The target was a ThiD2 domain-containing protein from Chloroflexota.

Target sequence: MSTKNNVLSAIKTSWKDLQKSLTNFSYDKLRDQDSKFSNQVLNTLYEISLKEISVMNKMSSEKISTKKPIKVKSNNENIRASFRKSLINLTETHSTLINILNLEEEKTFLNNSPKRLIIDQGTYYNYIQAKKEITLLSENFS

Starting nanobody, numbered sequentially along the chain: QVQLVESGGGLVQVGGSLRLSCVVSGSISSSSVMGWYRQAPGKRREMVADILGDDMAFYAGSVKGRFTISRDNAKKTSYLQMNNVKPEDTGVYYCRLDGDPDYWGQGTQVTVSS

This is the structural model for those sequences.
């Protein structure tokens, strides 16, 4: 079992756990809350994408253009639309990152590789931390 | 270009079940959000469920645990499984696909009889 395959598996598992946590929200909470709750959720999703883009930029610094993540702002009339747009942006950013990581050579994923720490911090550690934040938000406002 | 056609509406008894279907004609992105909304007489249209991909589903609190949204991307179809229906579930159910503007179906009537 290659080290690359083990790292990609950890990324996939932590990503799926995060997605499951996102589906635990009551959609009425997003509608019925003041903007503080909604903004915290949107900011958490935005920060996930920022860290993923940072990883992408470090994998091939000469070839990958900096792609700024789209920060979706809360709108009182369209909070669910803002959340849907944020989810779309999140999913597309993650898919792009996975495509880039799949093209990386095995040596990138070795423990002594300078890029390995960048991958760890910007992927599964990022998703694990984001899952904790989303879970806390869900419990406090359920 | 893009058209949504709902089916499966009708009369159902309180506590019963009904399955709504929405077929999309035209091209859709796997990252698009499909959803179901409903409108009862004299009320505003309200969200019932949204789904992104085939497994990220979100529900209104009033239907969570009773309704299930699902999606078959190969058939370009979304489904709303309505279980344990209540009189307040009566209304016209609309399929929605994210767009600019969003795409809407014509609606299918669901009537819950006591």
């Amino acid at each position: 079992m290659s080290t690359k395959n083990n790292v990609l598996s950890a990324i996939k598992t932590s990503w799926k756990d995060l997605q499951k946590s996102l589906t635990n929200f009551s959609y009425d909470k997003l509608r019925d809350q003041d903007s503080k709750f909604s903004n915290q959720v949107l900011n958490t999703l935005y920060e996930i994408s920022l860290k993923e883009i940072s990883v992408m930029n470090k994998m091939s610094s000469e070839k990958i253009s900096t792609k700024k993540p789209i920060k979706v702002k809360s709108n009182n009339e369209n909070i669910r639309a803002s959340f849907r747009k944020s989810l779309i942006n999140l999913t597309e950013t993650h898919s792009t990152l996975i495509n880039i990581l799949n093209l990386e050579e095995e040596k990138t994923f070795l423990n002594n590789s300078p890029k390995r720490l960048i991958i760890d911090q910007g992927t599964y550690y990022n998703y694990i931390q984001a899952k904790k934040e989303i879970t806390l938000l869900s419990e406090n406002f359920s | 270009q893009v058209q949504l056609v709902e089916s499966g509406g009708g009369l159902v008894q309180v506590g019963g079940s009904l399955r709504l279907s929405c077929v999309v004609s035209g091209s859709i992105s796997s990252s698009s959000v499909m959803g179901w909304y409903r409108q009862a007489p004299g009320k505003r249209r309200e969200m019932v469920a949204d789904i992104l991909g085939d497994d990220m589903a979100f529900y209104a609190g009033s239907v969570k645990g009773r309704f299930t949204i699902s999606r078959d991307n190969a058939k370009k179809t979304s489904y709303l499984q309505m279980n344990n229906v209540k009189p307040e579930d009566t209304g016209v159910y609309y399929c929605r696909l994210d767009g600019d503007p969003d795409y809407w179906g014509q609606g299918t009537q669901v009537t819950v009889s006591s």

All structures and outcomes below were predicted computationally, and none has been tested experimentally.

The first variant carried V33E in CDR1, where the valine lay against target residues R84 and I88. It was expected to be a much weaker binder than the starting design, and no reliable complex was predicted. Although glutamate could in principle pair with R84, it probably put a charge where I88 favored a nonpolar neighbor.

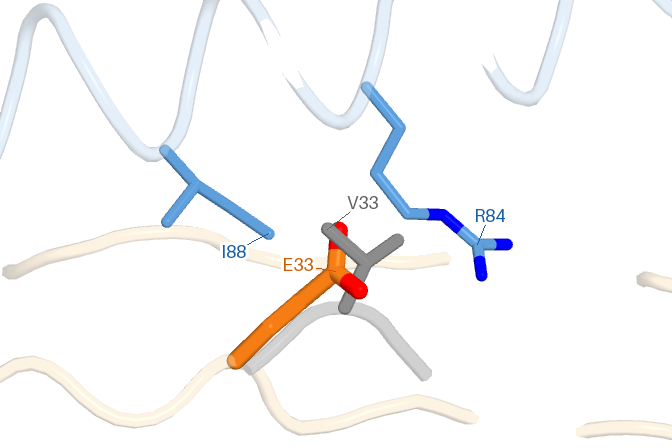
V33E beside target R84 and I88, with the old side chain in gray, the new one in orange and target residues in blue. Here and below, any dashes link polar atoms that lie close in one sampled model; the text follows the consensus of the predictions, so the two can differ.

R96W replaced a CDR3 arginine that rested against target R84 despite their shared positive charge. The prediction was for a weaker binder, with no dependable placement on the target. Removing the apparent repulsion was therefore not enough, perhaps because the rigid indole could not fit as the flexible arginine had.

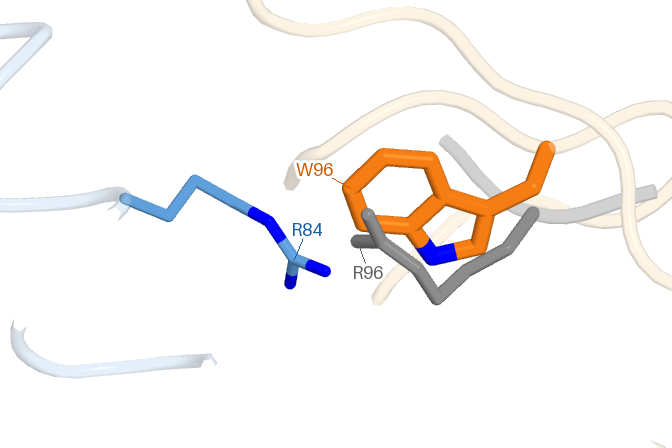
R96W with target R84.

In CDR2, F58W enlarged a ring that sat among target L22, T23, Y27, F83 and L87. This variant was expected to bind about as well as the starting design and was not retained. Tryptophan kept most of these contacts and hydrogen-bonded to the L22 backbone, while binder R96 lost its packing against target R84. The largely hydrophobic patch appeared to accept a bigger aromatic ring without net benefit.

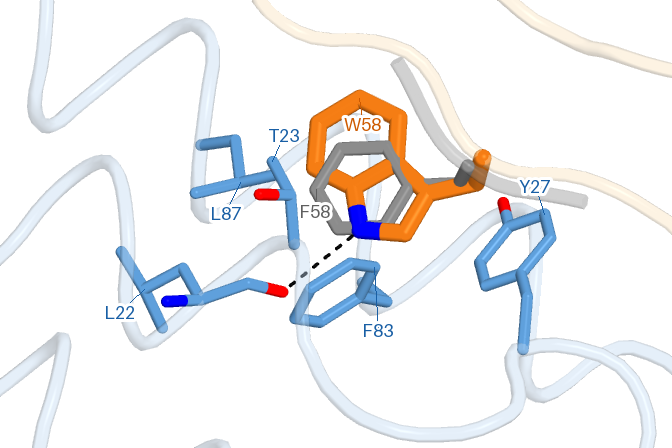
F58W with target L22, T23, Y27, F83 and L87.

F58I put a branched aliphatic side chain into the same patch. A much weaker binder was expected, and the binding mode became uncertain. Isoleucine is hydrophobic, but it probably lacked the reach and flat face with which phenylalanine spanned the site.

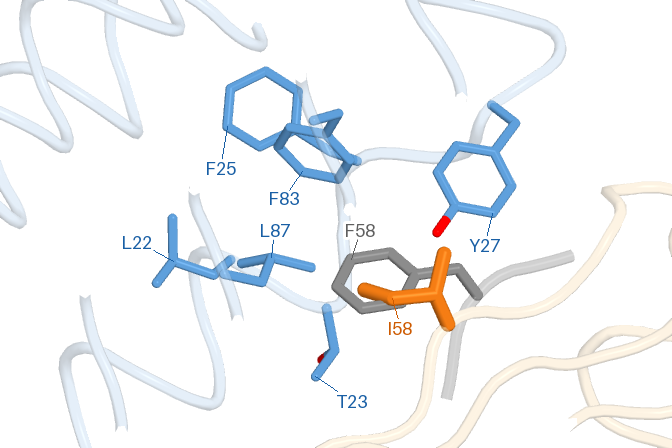
F58I with target L22, T23, F25, Y27, F83 and L87.

G53S altered a CDR2 glycine that had no persistent contact with the target. The variant was expected to be a stronger binder and became the working design. Serine made no steady contact either, but elsewhere binder D54 hydrogen-bonded to target Q19, binder A60 met target D28, and binder K64 hydrogen-bonded to the backbone of target T23. The effect was presumably indirect, with serine restricting the loop to a more suitable shape.

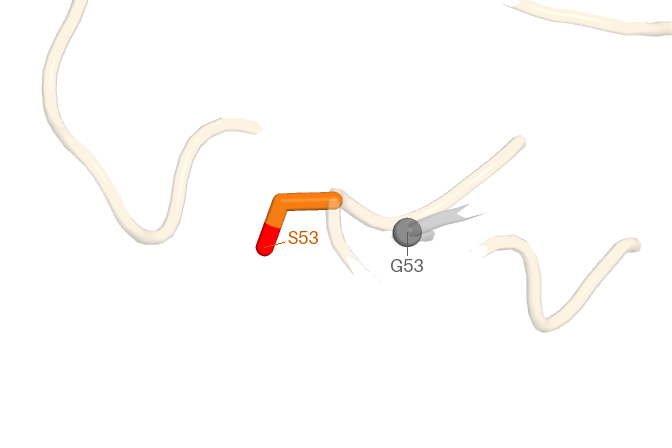
G53S, with no target residue near enough to be drawn.

On this background, S31R replaced a CDR1 serine that touched and hydrogen-bonded to target E92. The result was expected to be a weaker binder than the working design. Arginine formed a salt bridge with E92, hydrogen-bonded to target N89 and lay against target I88. However, binder R96 and D102 lost their interactions with target R84, and binder A60 parted from target D28. Accommodating the long side chain may have shifted the nanobody at the expense of those contacts.

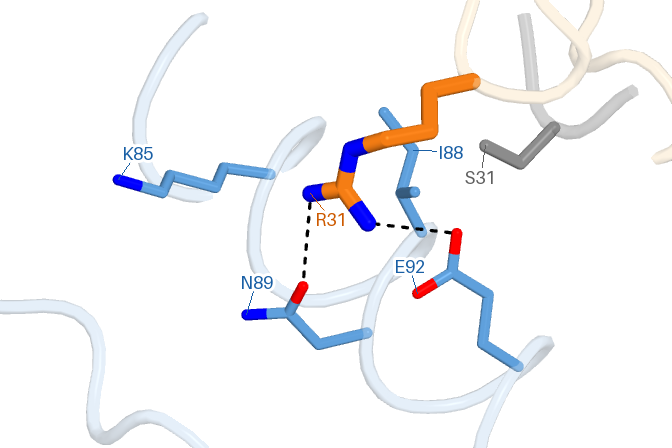
S31R with target K85, I88, N89 and E92.

The next variant combined D50N/F58W/Y59W in CDR2. D50 had touched and hydrogen-bonded to target Y27, F58 had occupied the hydrophobic patch, and Y59 had only grazed target S26 and D28. Together, the mutations were expected to give a much weaker binder, and the complex could not be modelled with confidence. Because F58W had been tolerated in the starting design, the lost charge at position 50 or the added bulk at 59 seemed likelier causes, but neither was isolated.

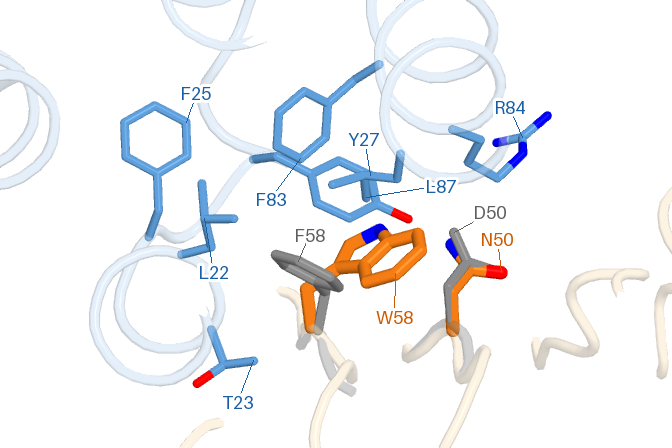
F58W and D50N, overlaid on the earlier design's pose, with target L22, T23, F25, Y27, F83, R84 and L87.

D50L/A57Y/Y59H again changed the partner of target Y27 and the tyrosine near target S26 and D28, along with an alanine that brushed target T23. This variant too was expected to be a much weaker binder and had no well-defined position on the target. Leucine could not maintain the side-chain hydrogen bond to Y27, and tyrosine may have crowded position 57, although their contributions could not be separated.

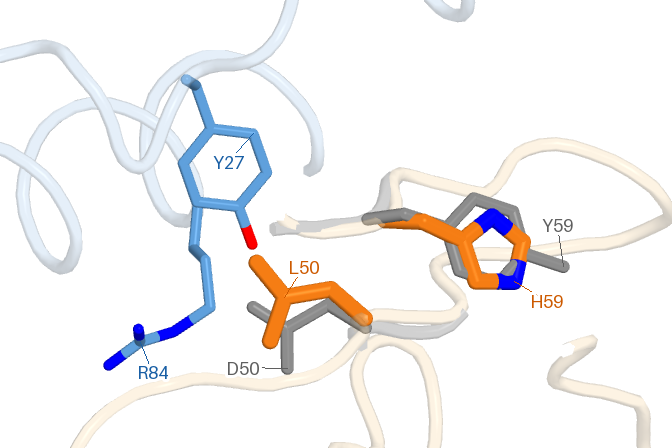
D50L and Y59H, overlaid on the earlier design's pose, with target Y27 and R84.

S31R/F58L/Y59F changed the serine at target E92, the ring in the hydrophobic patch and the tyrosine skirting target S26 and D28. Relative to the working design, a weaker binder was expected. R31 again formed a salt bridge with E92, L58 reached target T23, Y27, F83 and L87 but not L22, and F59 only skimmed Y27. Binder D50 and L52 moved against target R84, while hydrogen bonds from binder Y37 to target R84 and from binder D54 to target Q19 disappeared. S31R had been unfavorable alone, so the decline could not be assigned to the smaller side chain at position 58.

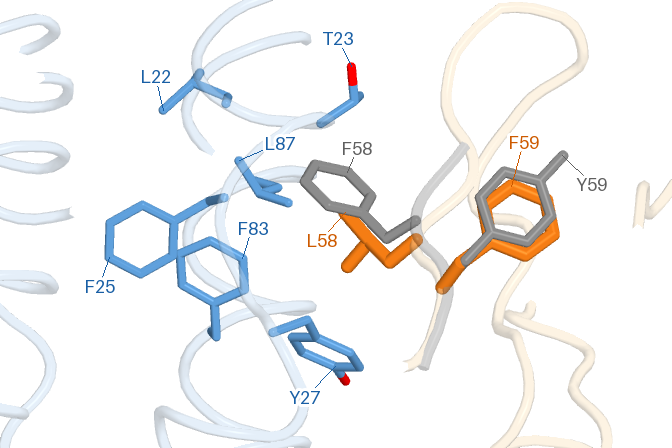
F58L and Y59F with target L22, T23, F25, Y27, F83 and L87.

F58R introduced a positive charge where the ring had contacted target L22, T23, Y27, F83 and L87. It was expected to be a much weaker binder, and no trustworthy arrangement emerged. The guanidinium group was probably costly to bury among nonpolar residues, particularly near target R80 and R84.

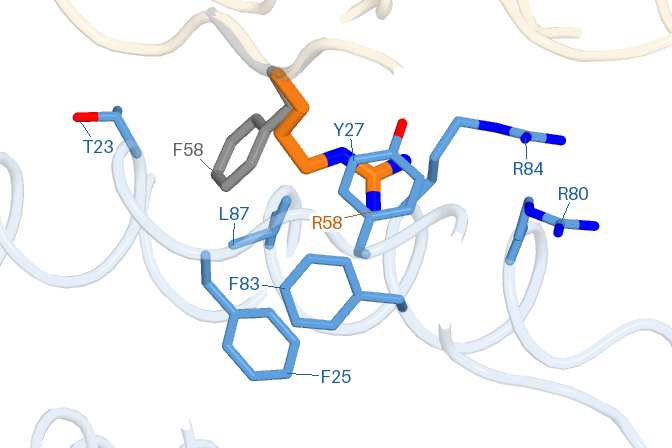
F58R, overlaid on the earlier design's pose, with target T23, F25, Y27, R80, F83, R84 and L87.

With R96V, the arginine alongside target R84 became a small nonpolar residue. The expectation was a much weaker binder, again without a reliable complex. Since a larger uncharged residue had also been unfavorable, arginine may have supplied a particular shape or helped organize the nearby acidic residues of the binder.

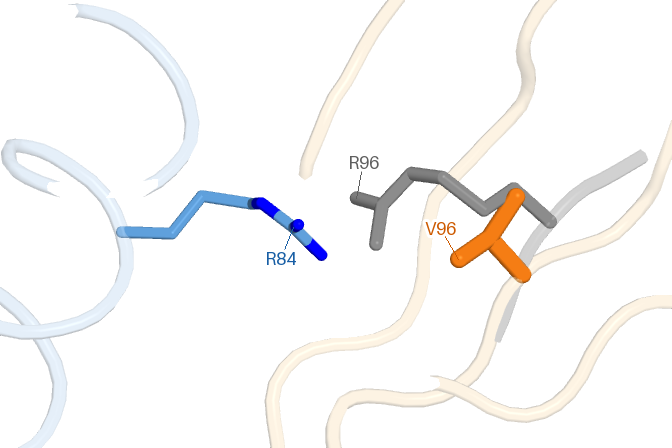
R96V with target R84.

F58P exchanged the ring in the target's hydrophobic patch for proline. This was expected to make a much weaker binder, whose placement was left unresolved. Proline offered little surface to target Y27, F83 and L87, and its constrained backbone may also have distorted the binder's strand.

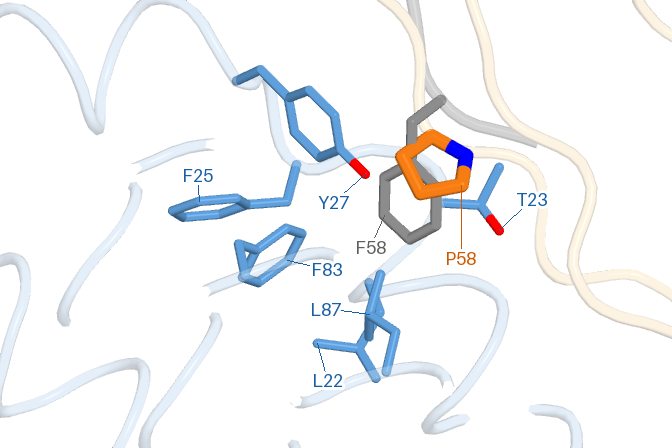
F58P with target L22, T23, F25, Y27, F83 and L87.

Y59M replaced the tyrosine that made only glancing contact with target S26 and D28. Expected to be a stronger binder, this variant became the working design, now G53S/Y59M. Methionine had no lasting contact with the target. Binder L52 nevertheless extended its packing to target I88 and T91, and binder M56 gained target L87 while losing T23. The hydrogen bonds from binder Y37 and D54 were lost. A small repositioning that improved hydrophobic packing may have accounted for the gain.

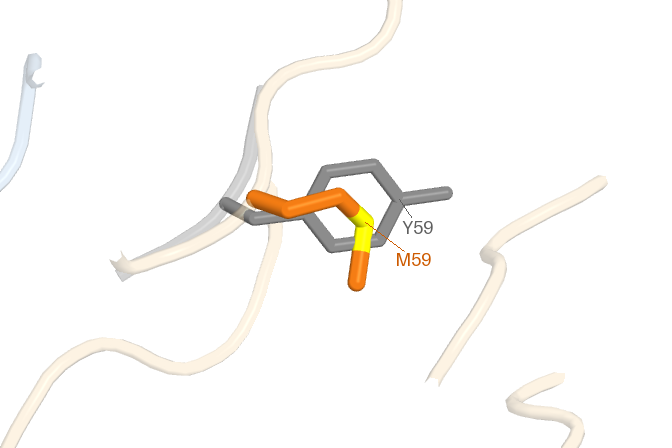
Y59M, with no target residue near enough to be drawn.

L52D changed the CDR2 leucine that now lay against target L87, I88 and T91. The variant was expected to be a much weaker binder, and the prediction gave no credible binding mode. Aspartate probably both removed nonpolar packing and placed a charge against a surface unable to compensate for it.

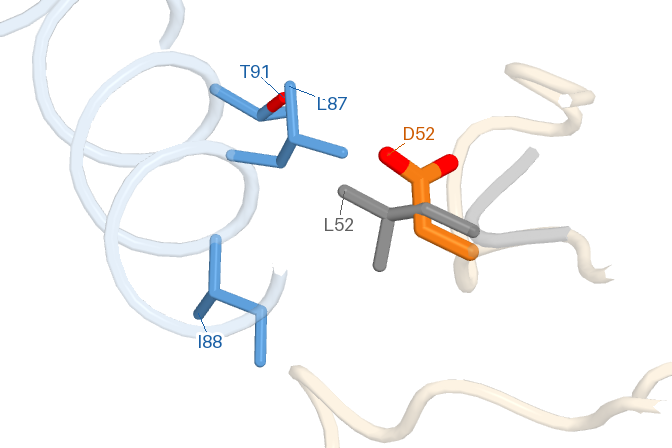
L52D, overlaid on the earlier design's pose, with target L87, I88 and T91.

In CDR3, D98E lengthened an acidic side chain that formed a salt bridge with target R84. A much weaker binder was expected, with no firm placement on the target. The charge was unchanged, so the extra methylene may have fitted poorly in this particular background, but no contacts were available to explain the result.

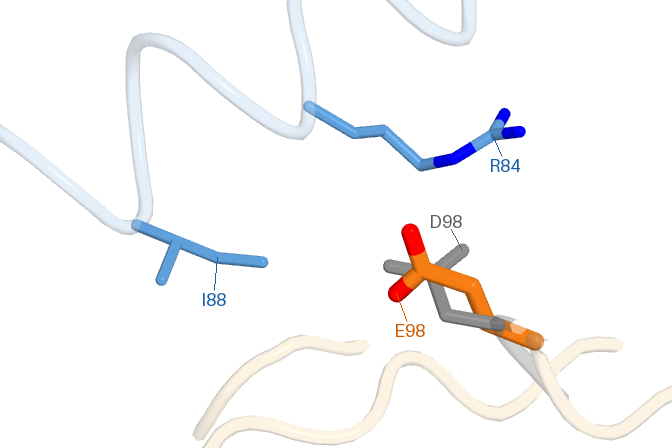
D98E with target R84 and I88.

R96E reversed the charge of the arginine next to target R84. This variant was also expected to be a much weaker binder. Glutamate did form salt bridges with target R80 and R84, and binder Y37 gained contact with R80. However, binder D98 lost its own salt bridge to R84, and binder L52 withdrew from target I88 and T91. The new pairing apparently displaced existing interactions, consistent with arginine helping to organize this region.

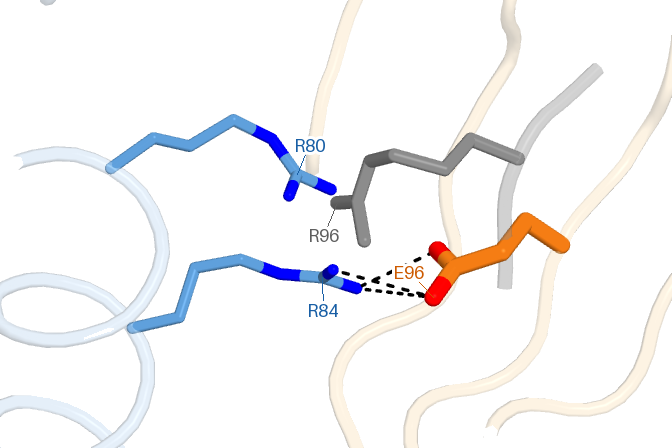
R96E with target R80 and R84.

V33L/M59Y/D98E enlarged the valine against target R84 and I88, restored tyrosine in place of a methionine with no steady contact, and lengthened the acidic partner of R84. The combination was expected to be a stronger binder and became the working design. L33 retained the valine's contacts, E98 kept the salt bridge while also lying against R84 and I88, and Y59 made a backbone hydrogen bond to target S26. Binder D54 engaged target Q19 and T91, and binder M47 reached target D28. Losses included the hydrogen bond from binder S31 to target E92 and the packing of binder D50 and M56 against target Y27 and L87, respectively. Because D98E alone had been strongly unfavorable, its effect appeared to depend on its companions. L33 and E98 may have fitted jointly around R84 and I88, but no single mutation could be credited.

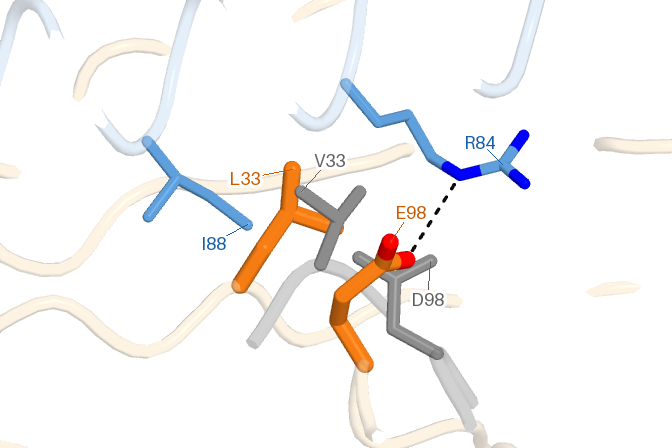
V33L and D98E with target R84 and I88.

The best design overall thus differed from the start by V33L/G53S/D98E. It had a confidently predicted interface and was expected to be a much stronger binder than the starting nanobody.

Final sequence: QVQLVESGGGLVQVGGSLRLSCVVSGSISSSSLMGWYRQAPGKRREMVADILSDDMAFYAGSVKGRFTISRDNAKKTSYLQMNNVKPEDTGVYYCRLEGDPDYWGQGTQVTVSS

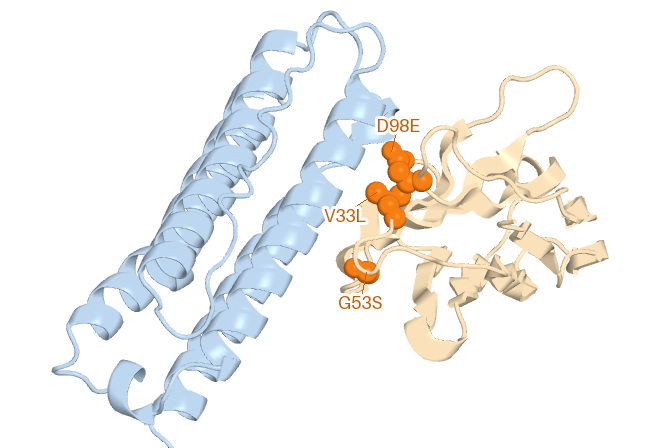
The final complex, with the target in pale blue, the binder in pale orange and the side chains that differ from the start as orange spheres.

Overall, the predictions favored nonpolar coverage of the target's helical surface. Binder position 58 called for an aromatic ring, phenylalanine or tryptophan, against target T23, Y27 and L87, with binder M47 and M56 alongside. Hydrophobic side chains at binder positions 33 and 52 suited target I88 and its neighbors. Around target R84, the favored arrangement was arginine at binder position 96 and an acid at 98, with glutamate succeeding only alongside L33 and Y59. Binder D50 retained its hydrogen bond to target Y27, though it was never mutated alone, and serine was preferred to arginine at position 31 and to glycine at 53. The predictions disfavored charges at binder positions 33, 52 and 58, isoleucine or proline at 58, and every tested replacement of R96. They also argued against adding salt bridges that came at the cost of established contacts.